Swapping side chains on a minibinder for an Amycolatopsis oxidoreductase

The starting design is a helical minibinder of 94 residues, set against a deazaflavin-dependent oxidoreductase of the nitroreductase family from Amycolatopsis. All structures and binding outcomes here are computer predictions, not measurements.

Target sequence: MDVRAMNAEMTAKLIDAPAEPPPEGGYALRVVETRGRRTGEPRRVPLAVVARDGGQYLVSPVRDRDWVENLLATPECALLSDGRREECRADPAGGGEAAGVVAAYLAAMSVPWAIRAFPVPQDATPAQILEHLPGMAVFRLSTVDTR

Starting design: MSKKEEKKRKKQRKKILKLAAEAIEAIENDDPKAGELVHKAFFAAADYDPELAVLFFDLPDKEEDVDLDDEEVQKYQLKVAKDMFKDIAKILAQ

A model of the two together, with the target as the first chain:
């Protein structure tokens, strides 16, 4: 089984697919392009973009993910969908902001293996999530104006 | 959802359930076709609902250091796929 080839094939399908904006308190699928922290080469991964309080976020249930490490090293990234490229910057978020984003994401999820990846139950409160936040990662996305 | 679209989605769910069961069995039996069956089941699920394919594999993405032919990497990836297809089967059988 070639997981990278399968991920690349799925990525190609999503890049050209129509993209609905993430609903407030929910999420939408995007392909995120990061820079490999060792190679500098572009790396593409399908991720959920979470919408909350007028902001957009990326969430990792586990801190130790390559895309998380790539963004920590190089926060400039891009969202790819509908044949378009949106230049972004992903800055780490913490505290109550991040805990609230995780709570919203978990509440909107229906995919069991994604829910089980979190170190808290699906119905965890922001206070409970805050205790476990160091083992997770949350990034706030900002759009870069590229006229 | 129209009656026509509902019938199409029911057929898709039945196809996914069959492919998932075949993939799970192939993985459990160490069938050399397991990878091909996983690929077929995965993309049938993704065509039905792309959310089912999000975070498909929690692959350690070590760009230069991952040997895709490594036995432990392959075993881990197939185990992840099997667990995912079991969950997909539960979701779609409801």
């Amino acid at each position: 089984m070639d997981v990278r080839a399968m991920n690349a094939e799925m990525t190609a399908k999503l890049i050209d697919a129509p993209a609905e904006p993430p609903p407030e308190g929910g999420y939408a699928l995007r392909v995120v392009e990061t820079r490999g922290r060792r190679t500098g080469e572009p790396r593409r991964v399908p991720l959920a973009v979470v919408a909350r309080d007028g902001g957009q976020y990326l969430v990792s249930p586990v801190r130790d993910r390559d895309w998380v490490e790539n963004l920590l090293a190089t926060p400039e990234c891009a969202l790819l969908s509908d044949g378009r490229r949106e230049e972004c910057r992903a800055d780490p978020a913490g505290g109550g902001e991040a805990a609230g984003v995780v709570a919203a994401y978990l509440a909107a999820m229906s995919v069991p293996w994604a829910i089980r990846a979190f170190p808290v139950p699906q119905d965890a409160t922001p206070a409970q999530i805050l205790e476990h936040l160091p083992g997770m990662a949350v990034f706030r996305l900002s759009t870069v104006d590229t006229r | 959802m129209s009656k026509k679209e509902e019938k199409k989605r029911k057929k898709q769910r039945k196809k996914i359930l069959k492919l998932a069961a075949e993939a799970i069995e192939a993985i459990e039996n160490d069938d050399p076709k397991a990878g091909e069956l996983v690929h077929k089941a995965f993309f049938a699920a993704a065509d039905y609902d792309p959310e089912l394919a999000v975070l498909f594999f929690d692959l350690p993405d070590k760009e230069e250091d991952v040997d895709l032919d490594d036995e432990e990497v392959q075993k881990y990836q197939l185990k992840v796929a099997k667990d995912m297809f079991k969950d997909i089967a539960k979701i779609l059988a409801q």

The binder's helix 2 lays F42 and F43 across target M6 and M10. In helix 3, binder E51 hydrogen-bonds to target Y27, F57 rests against target V3 and M6, and D58 forms a salt bridge with target R65. An acidic loop leads into helix 4, where binder M84, D87, I88 and I91 gather around target W113.

1. P50→M/E51→D/D65→W/Q74→D is predicted to be neutral. The methionine fits more closely against target M10 and L29, while the shorter D51 keeps the hydrogen bond to target Y27 but misses V111. Binder W65 gives up a salt bridge to target R38, and D74 nearly lets go of target M1. Gains and losses may cancel, and the starting design remains the running best.

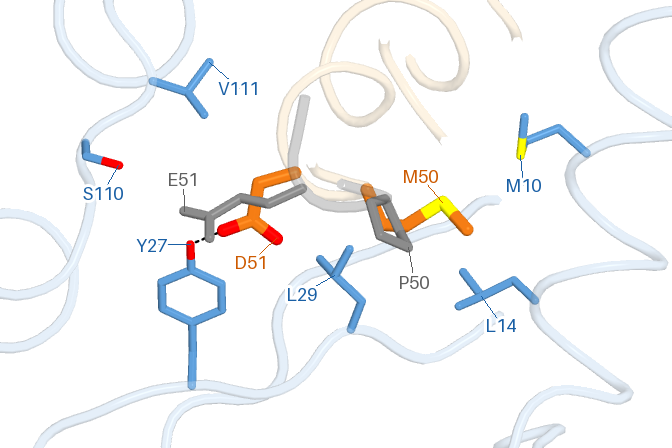
E51→D and P50→M near target M10, Y27, L29 and V111, with old side chains gray, new ones orange and target residues blue. Dashes in these pictures mark polar contacts in a single prediction; a bond that most other predictions lack is treated as absent in the text.

2. E63→D/L68→E/Q77→I/D87→M leaves predicted affinity about level. Binder E68 adds a hydrogen bond to the backbone of target R4, and M87 reaches target R116, while I77 keeps the glutamine's partners. The new glutamate also sits near target D2, where repulsion may offset the gains.

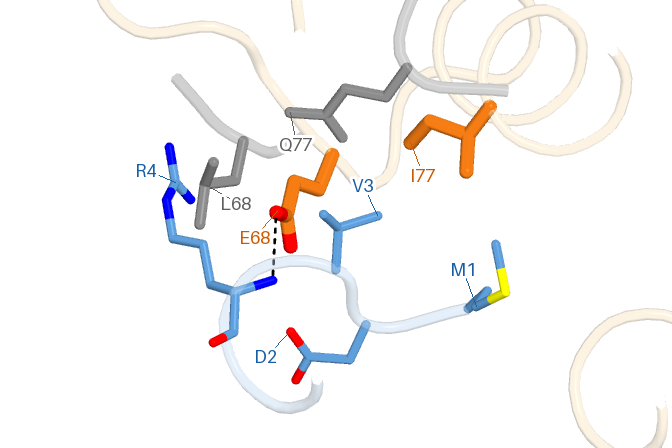
L68→E and Q77→I beside target M1, D2, V3 and R4.

3. With D61→F/L78→I/D87→N/I91→L, the model finds binding about as likely as before. Binder F61 removes a like-charge encounter with target D66 but finds no lasting partner. Binder I78 loosens its hold on target M1 and L91 leaves target W113, perhaps costing whatever the charge relief earns.

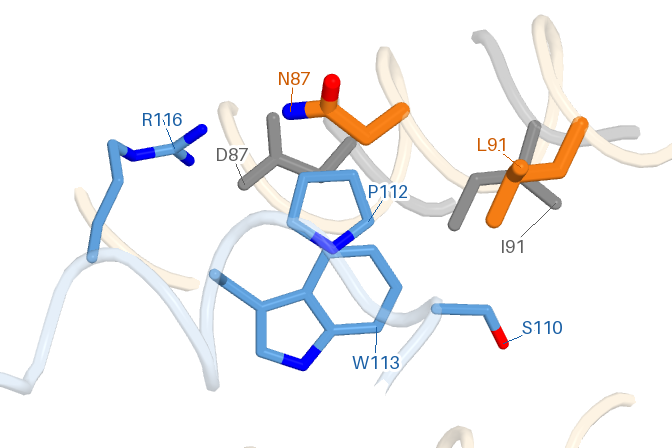
I91→L and D87→N by target P112, W113 and R116.

4. E51→H raises predicted affinity and becomes the running best. The histidine still lies against target Y27, but the hydrogen bond to it and the contact with target V111 are gone, as is the bridge from binder D65 to target R38. These losses do not explain the gain. Possibly a mostly neutral ring suits this greasy patch better than a carboxylate, which is costly to pull out of water.

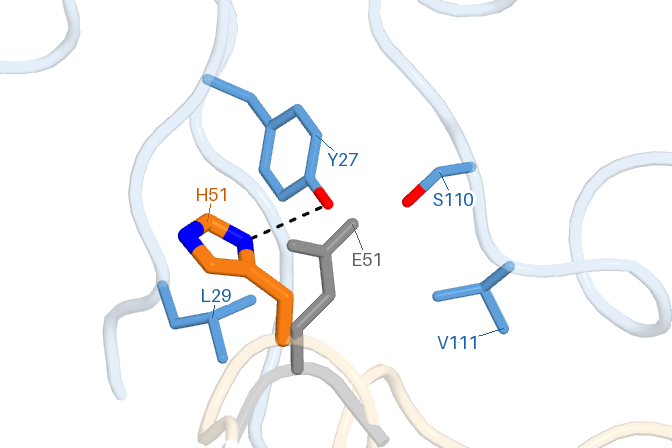
E51→H next to target Y27, L29 and V111.

5. Predicted affinity falls with D47→E/D61→E/Q74→M/I88→F. Binder E61 gains a salt bridge to target R4, but E47 loses one to target K13, and M74 cannot make glutamine's hydrogen bond to the backbone of target M1. Binder F88 stays against target W113. The lost polar links may outweigh the new one, though no swap can be singled out.

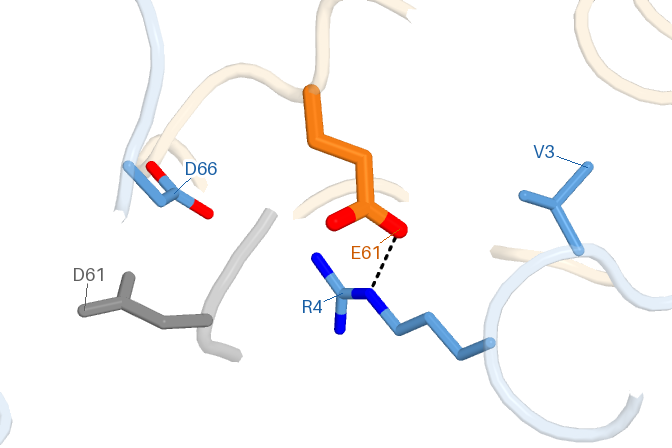
D61→E near target V3, R4 and D66, with the old binder laid onto the new pose.

6. V54→A makes no real difference to predicted binding. Valine only grazes target L29, W113 and A114, whereas alanine settles against L29. Binder H51 also reaches that leucine, while binder A53 slips off target M10, which looks like an even trade. The swap is not kept.

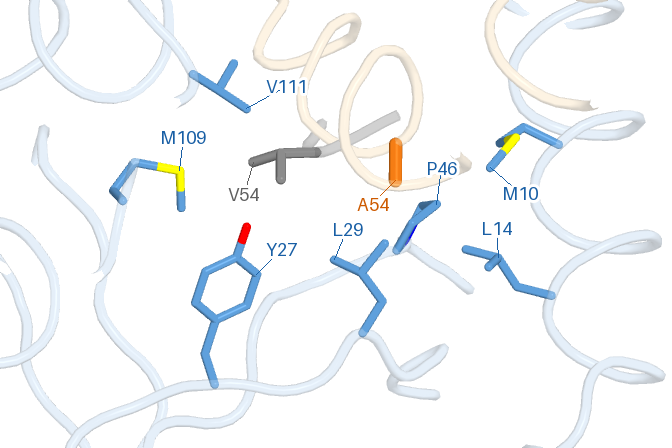
V54→A among target M10, Y27, L29 and V111.

7. The L52→R/P60→Y/D65→L/L78→R mutant is less likely to bind, by the model. Binder R52 gains contact with target W113 and Y60 with target V3, but R78 largely loses target M1. Putting charged arginines in place of two leucines beside hydrophobic target residues may cost more than the added contacts return.

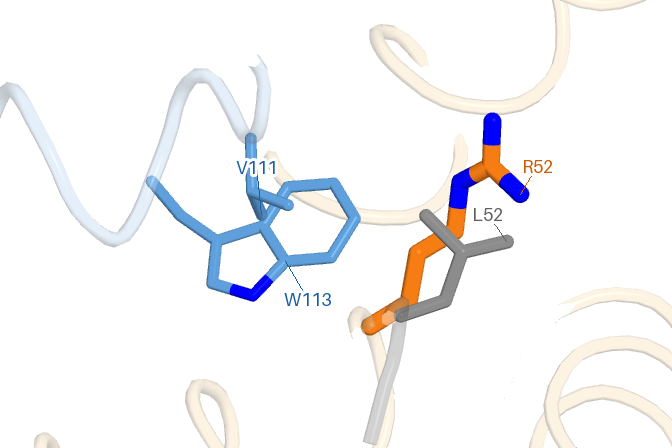
L52→R beside target V111 and W113.

8. I88→L is neutral in the prediction. Either isomer leans on target W113, suggesting that the ring accepts both hydrophobic shapes. New contacts from binder L52 to target W113 and binder L59 to target R4 bring no evident benefit.

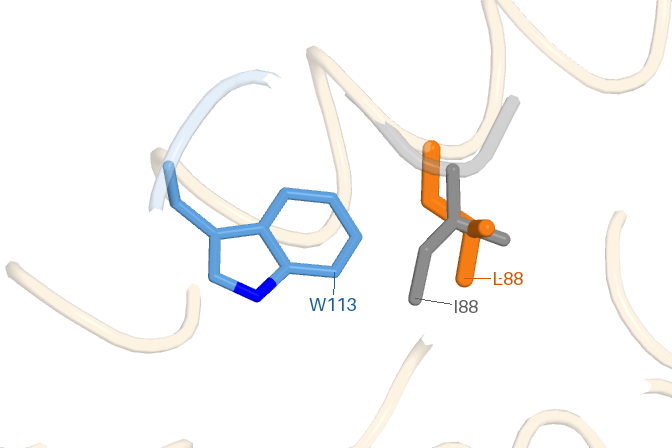
I88→L against target W113.

9. With P60→T, predicted affinity rises sharply, and the running best now carries H51 and T60. Proline has no lasting partner, while threonine touches target V3. Binder F57 also reaches target P46, D58 hydrogen-bonds to target W67, and D61 pairs with target R4. Tyrosine also reaches target V3 in mutant 7, so that contact may not be the whole story. Replacing rigid proline with a small residue plausibly lets the end of helix 3 reseat.

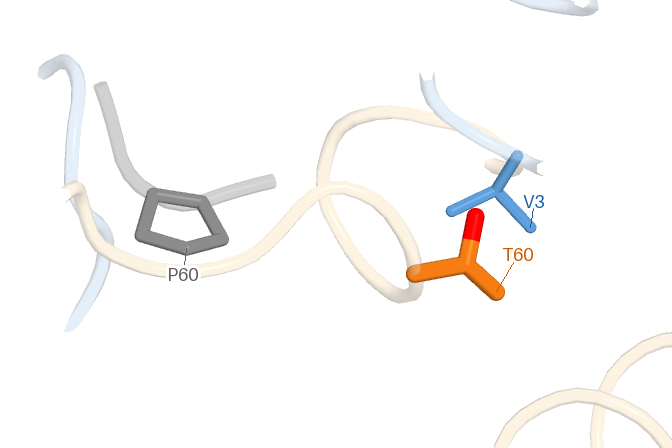
P60→T by target V3, with the old binder laid onto the new pose.

10. L59→N is predicted to be deleterious. Both side chains merely brush target R65, but binder D61 loses a hydrogen bond to target N7, and binder K62 loses its backbone bond to target R4. Asparagine favors helices less than leucine and may unsettle the adjoining loop.

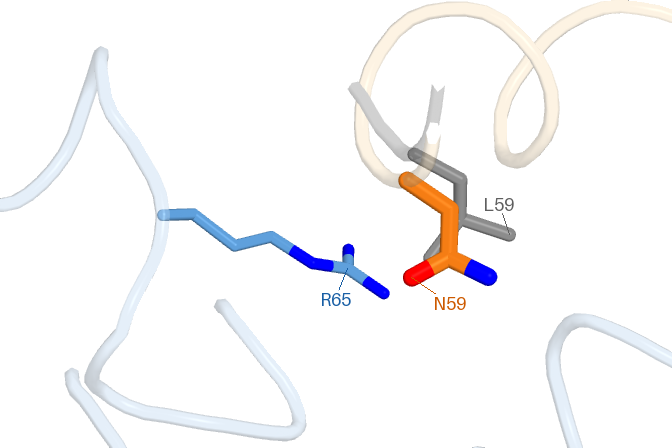
L59→N near target R65.

11. F43→W/E64→K/Q77→R/L78→N sends predicted affinity far down. The tryptophan keeps phenylalanine's contacts and adds a hydrogen bond to target E9. However, binder K64 abandons the glutamate's hydrogen bonds to target T39, and binder R77 and N78 both lose target M1. These losses, along with added positive charge near an arginine-rich surface, are plausible causes.

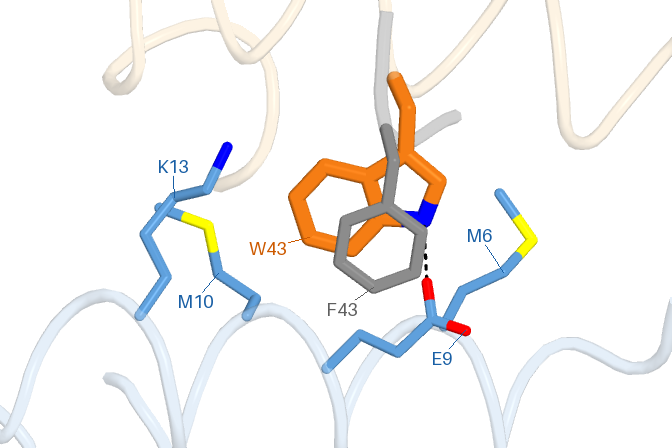
F43→W against target M6, E9, M10 and K13.

12. H51→I/L55→F/T60→M/E63→G lowers the modelled likelihood of binding. The hydrophobic replacements reach further: I51 to target L29 and V111, F55 to target A48 and M109, and M60 to target M1. Yet binder F55 leaves target W113, G63 leaves target D66, and F57 loses target P46. The extra bulk or the flexible glycine may disturb the seating of helix 3.

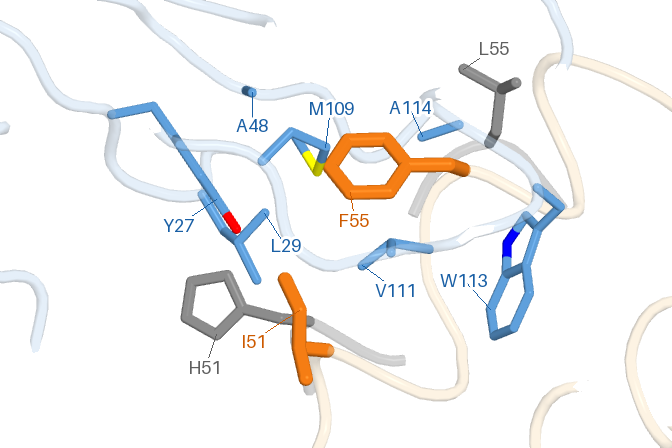
L55→F and H51→I among target Y27, L29, A48, M109 and V111.

13. Predicted affinity holds steady with V54→M. Methionine keeps the backbone hydrogen bond to target W113 and adds contact with target L29 and V111. Since alanine is also neutral here, size seems to matter little at this position.

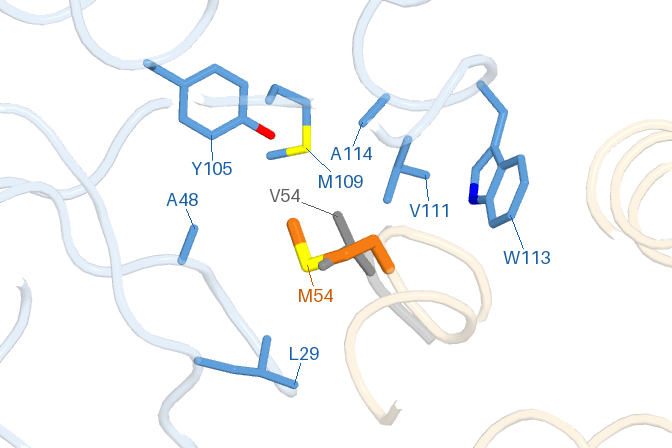
V54→M near target L29, V111 and W113.

14. For F56→Y, the prediction is weaker binding. Phenylalanine sits against target M6, whereas tyrosine only skims target M1, V3 and W113, and binder T60 loses target V3. The hydroxyl probably fits poorly in these nonpolar surroundings and displaces the ring.

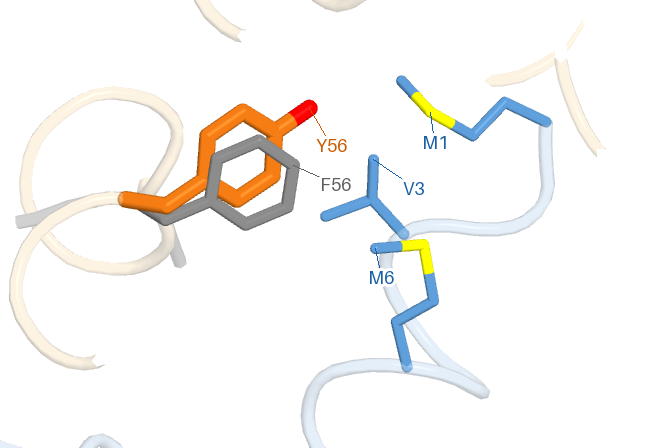
F56→Y beside target M1, V3 and M6.

15. F57→Y is predicted to be strongly deleterious. Phenylalanine nestles among target M6, N7, M10 and P46, and tyrosine exchanges them all for target V45. The bridge from binder D61 to target R4 also breaks. The pocket apparently cannot accommodate even an added hydroxyl.

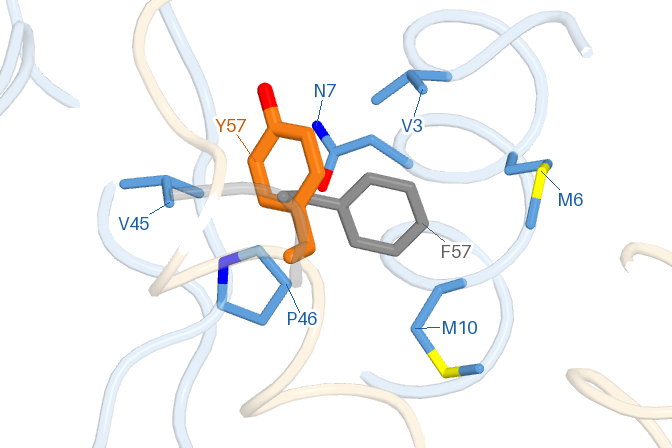
F57→Y among target M6, N7, M10, V45 and P46.

16. G35→L/F57→Q/K62→W/M84→L is far less likely to bind, by the model. Binder Q57 hydrogen-bonds to target R65 and the backbone of target P46 but deserts target M6 and M10. Binder W62 finds target V3, L35 and L84 keep their predecessors' partners, and binder F43 loses target M10 and K13. Given mutant 15, removing F57 is the likeliest cause, though it is not isolated here.

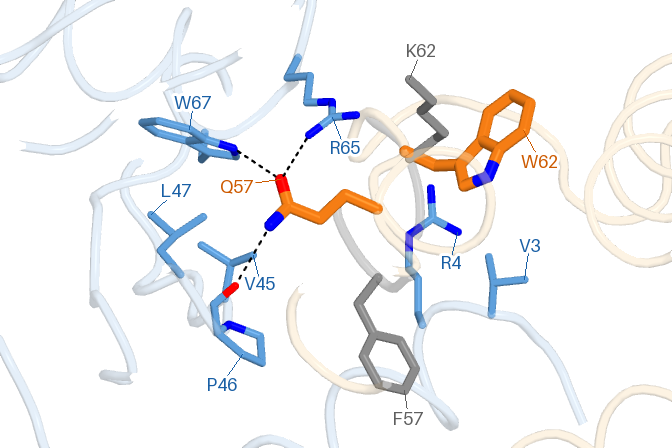
F57→Q and K62→W near target V3, R4, P46 and R65.

17. V54→A/K62→D/E63→K/D69→E is predicted to be beneficial and becomes the running best. Binder D62 forms a salt bridge with target R4, where lysine offers only a backbone hydrogen bond. Binder K63 removes the repulsion with target D66 and pairs with target D64. Binder A54 meets target L29, and binder E69 has no stable partner. With V54→A neutral in mutant 6, the two charge reversals are the likeliest source of the gain.

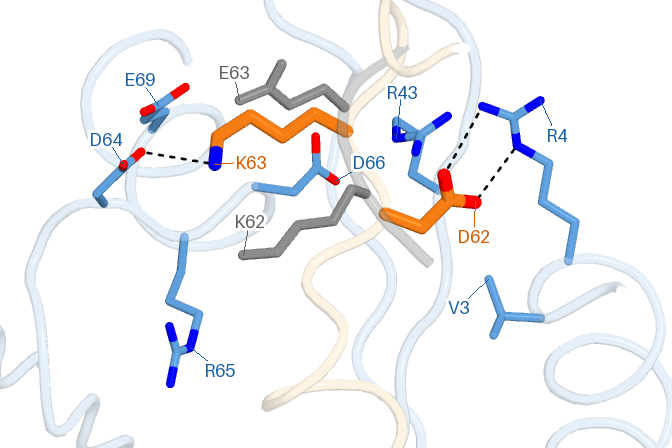
E63→K and K62→D beside target R4, R43, D64 and D66.

The overall best is mutant 17, which carries E51→H/V54→A/P60→T/K62→D/E63→K/D69→E and is far more likely to bind than the starting design, by the model.

Final design: MSKKEEKKRKKQRKKILKLAAEAIEAIENDDPKAGELVHKAFFAAADYDPHLAALFFDLTDDKEDVDLEDEEVQKYQLKVAKDMFKDIAKILAQ

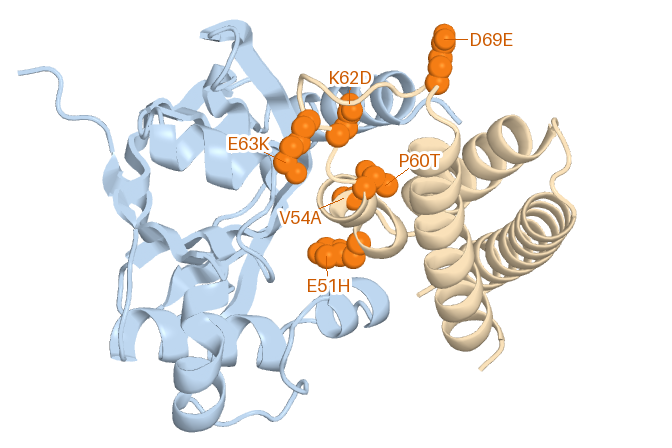
The final complex, with the target pale blue, the binder pale orange and side chains that differ from the start as orange spheres.

For this target, the predictions favor a hydrophobic face against its M1, V3, M6 and M10, supplied by binder F42, F43, F56, F57 and L78. Phenylalanine is preferred over tyrosine at 56 and especially at 57. They also favor histidine over glutamate at binder position 51, beside target Y27, and threonine over proline at 60, beside target V3. Binder positions 54 and 88, facing target L29 and W113, tolerate more than one nonpolar side chain.

Around the binder's loop, the predictions favor charges matched to their neighbors: D58 to target R65, D62 to target R4, and K63 to target D64, with binder E64 hydrogen-bonding to target T39. They argue against polar groups on the hydrophobic face, asparagine at binder position 59, and adding bulk simply to touch more of the target.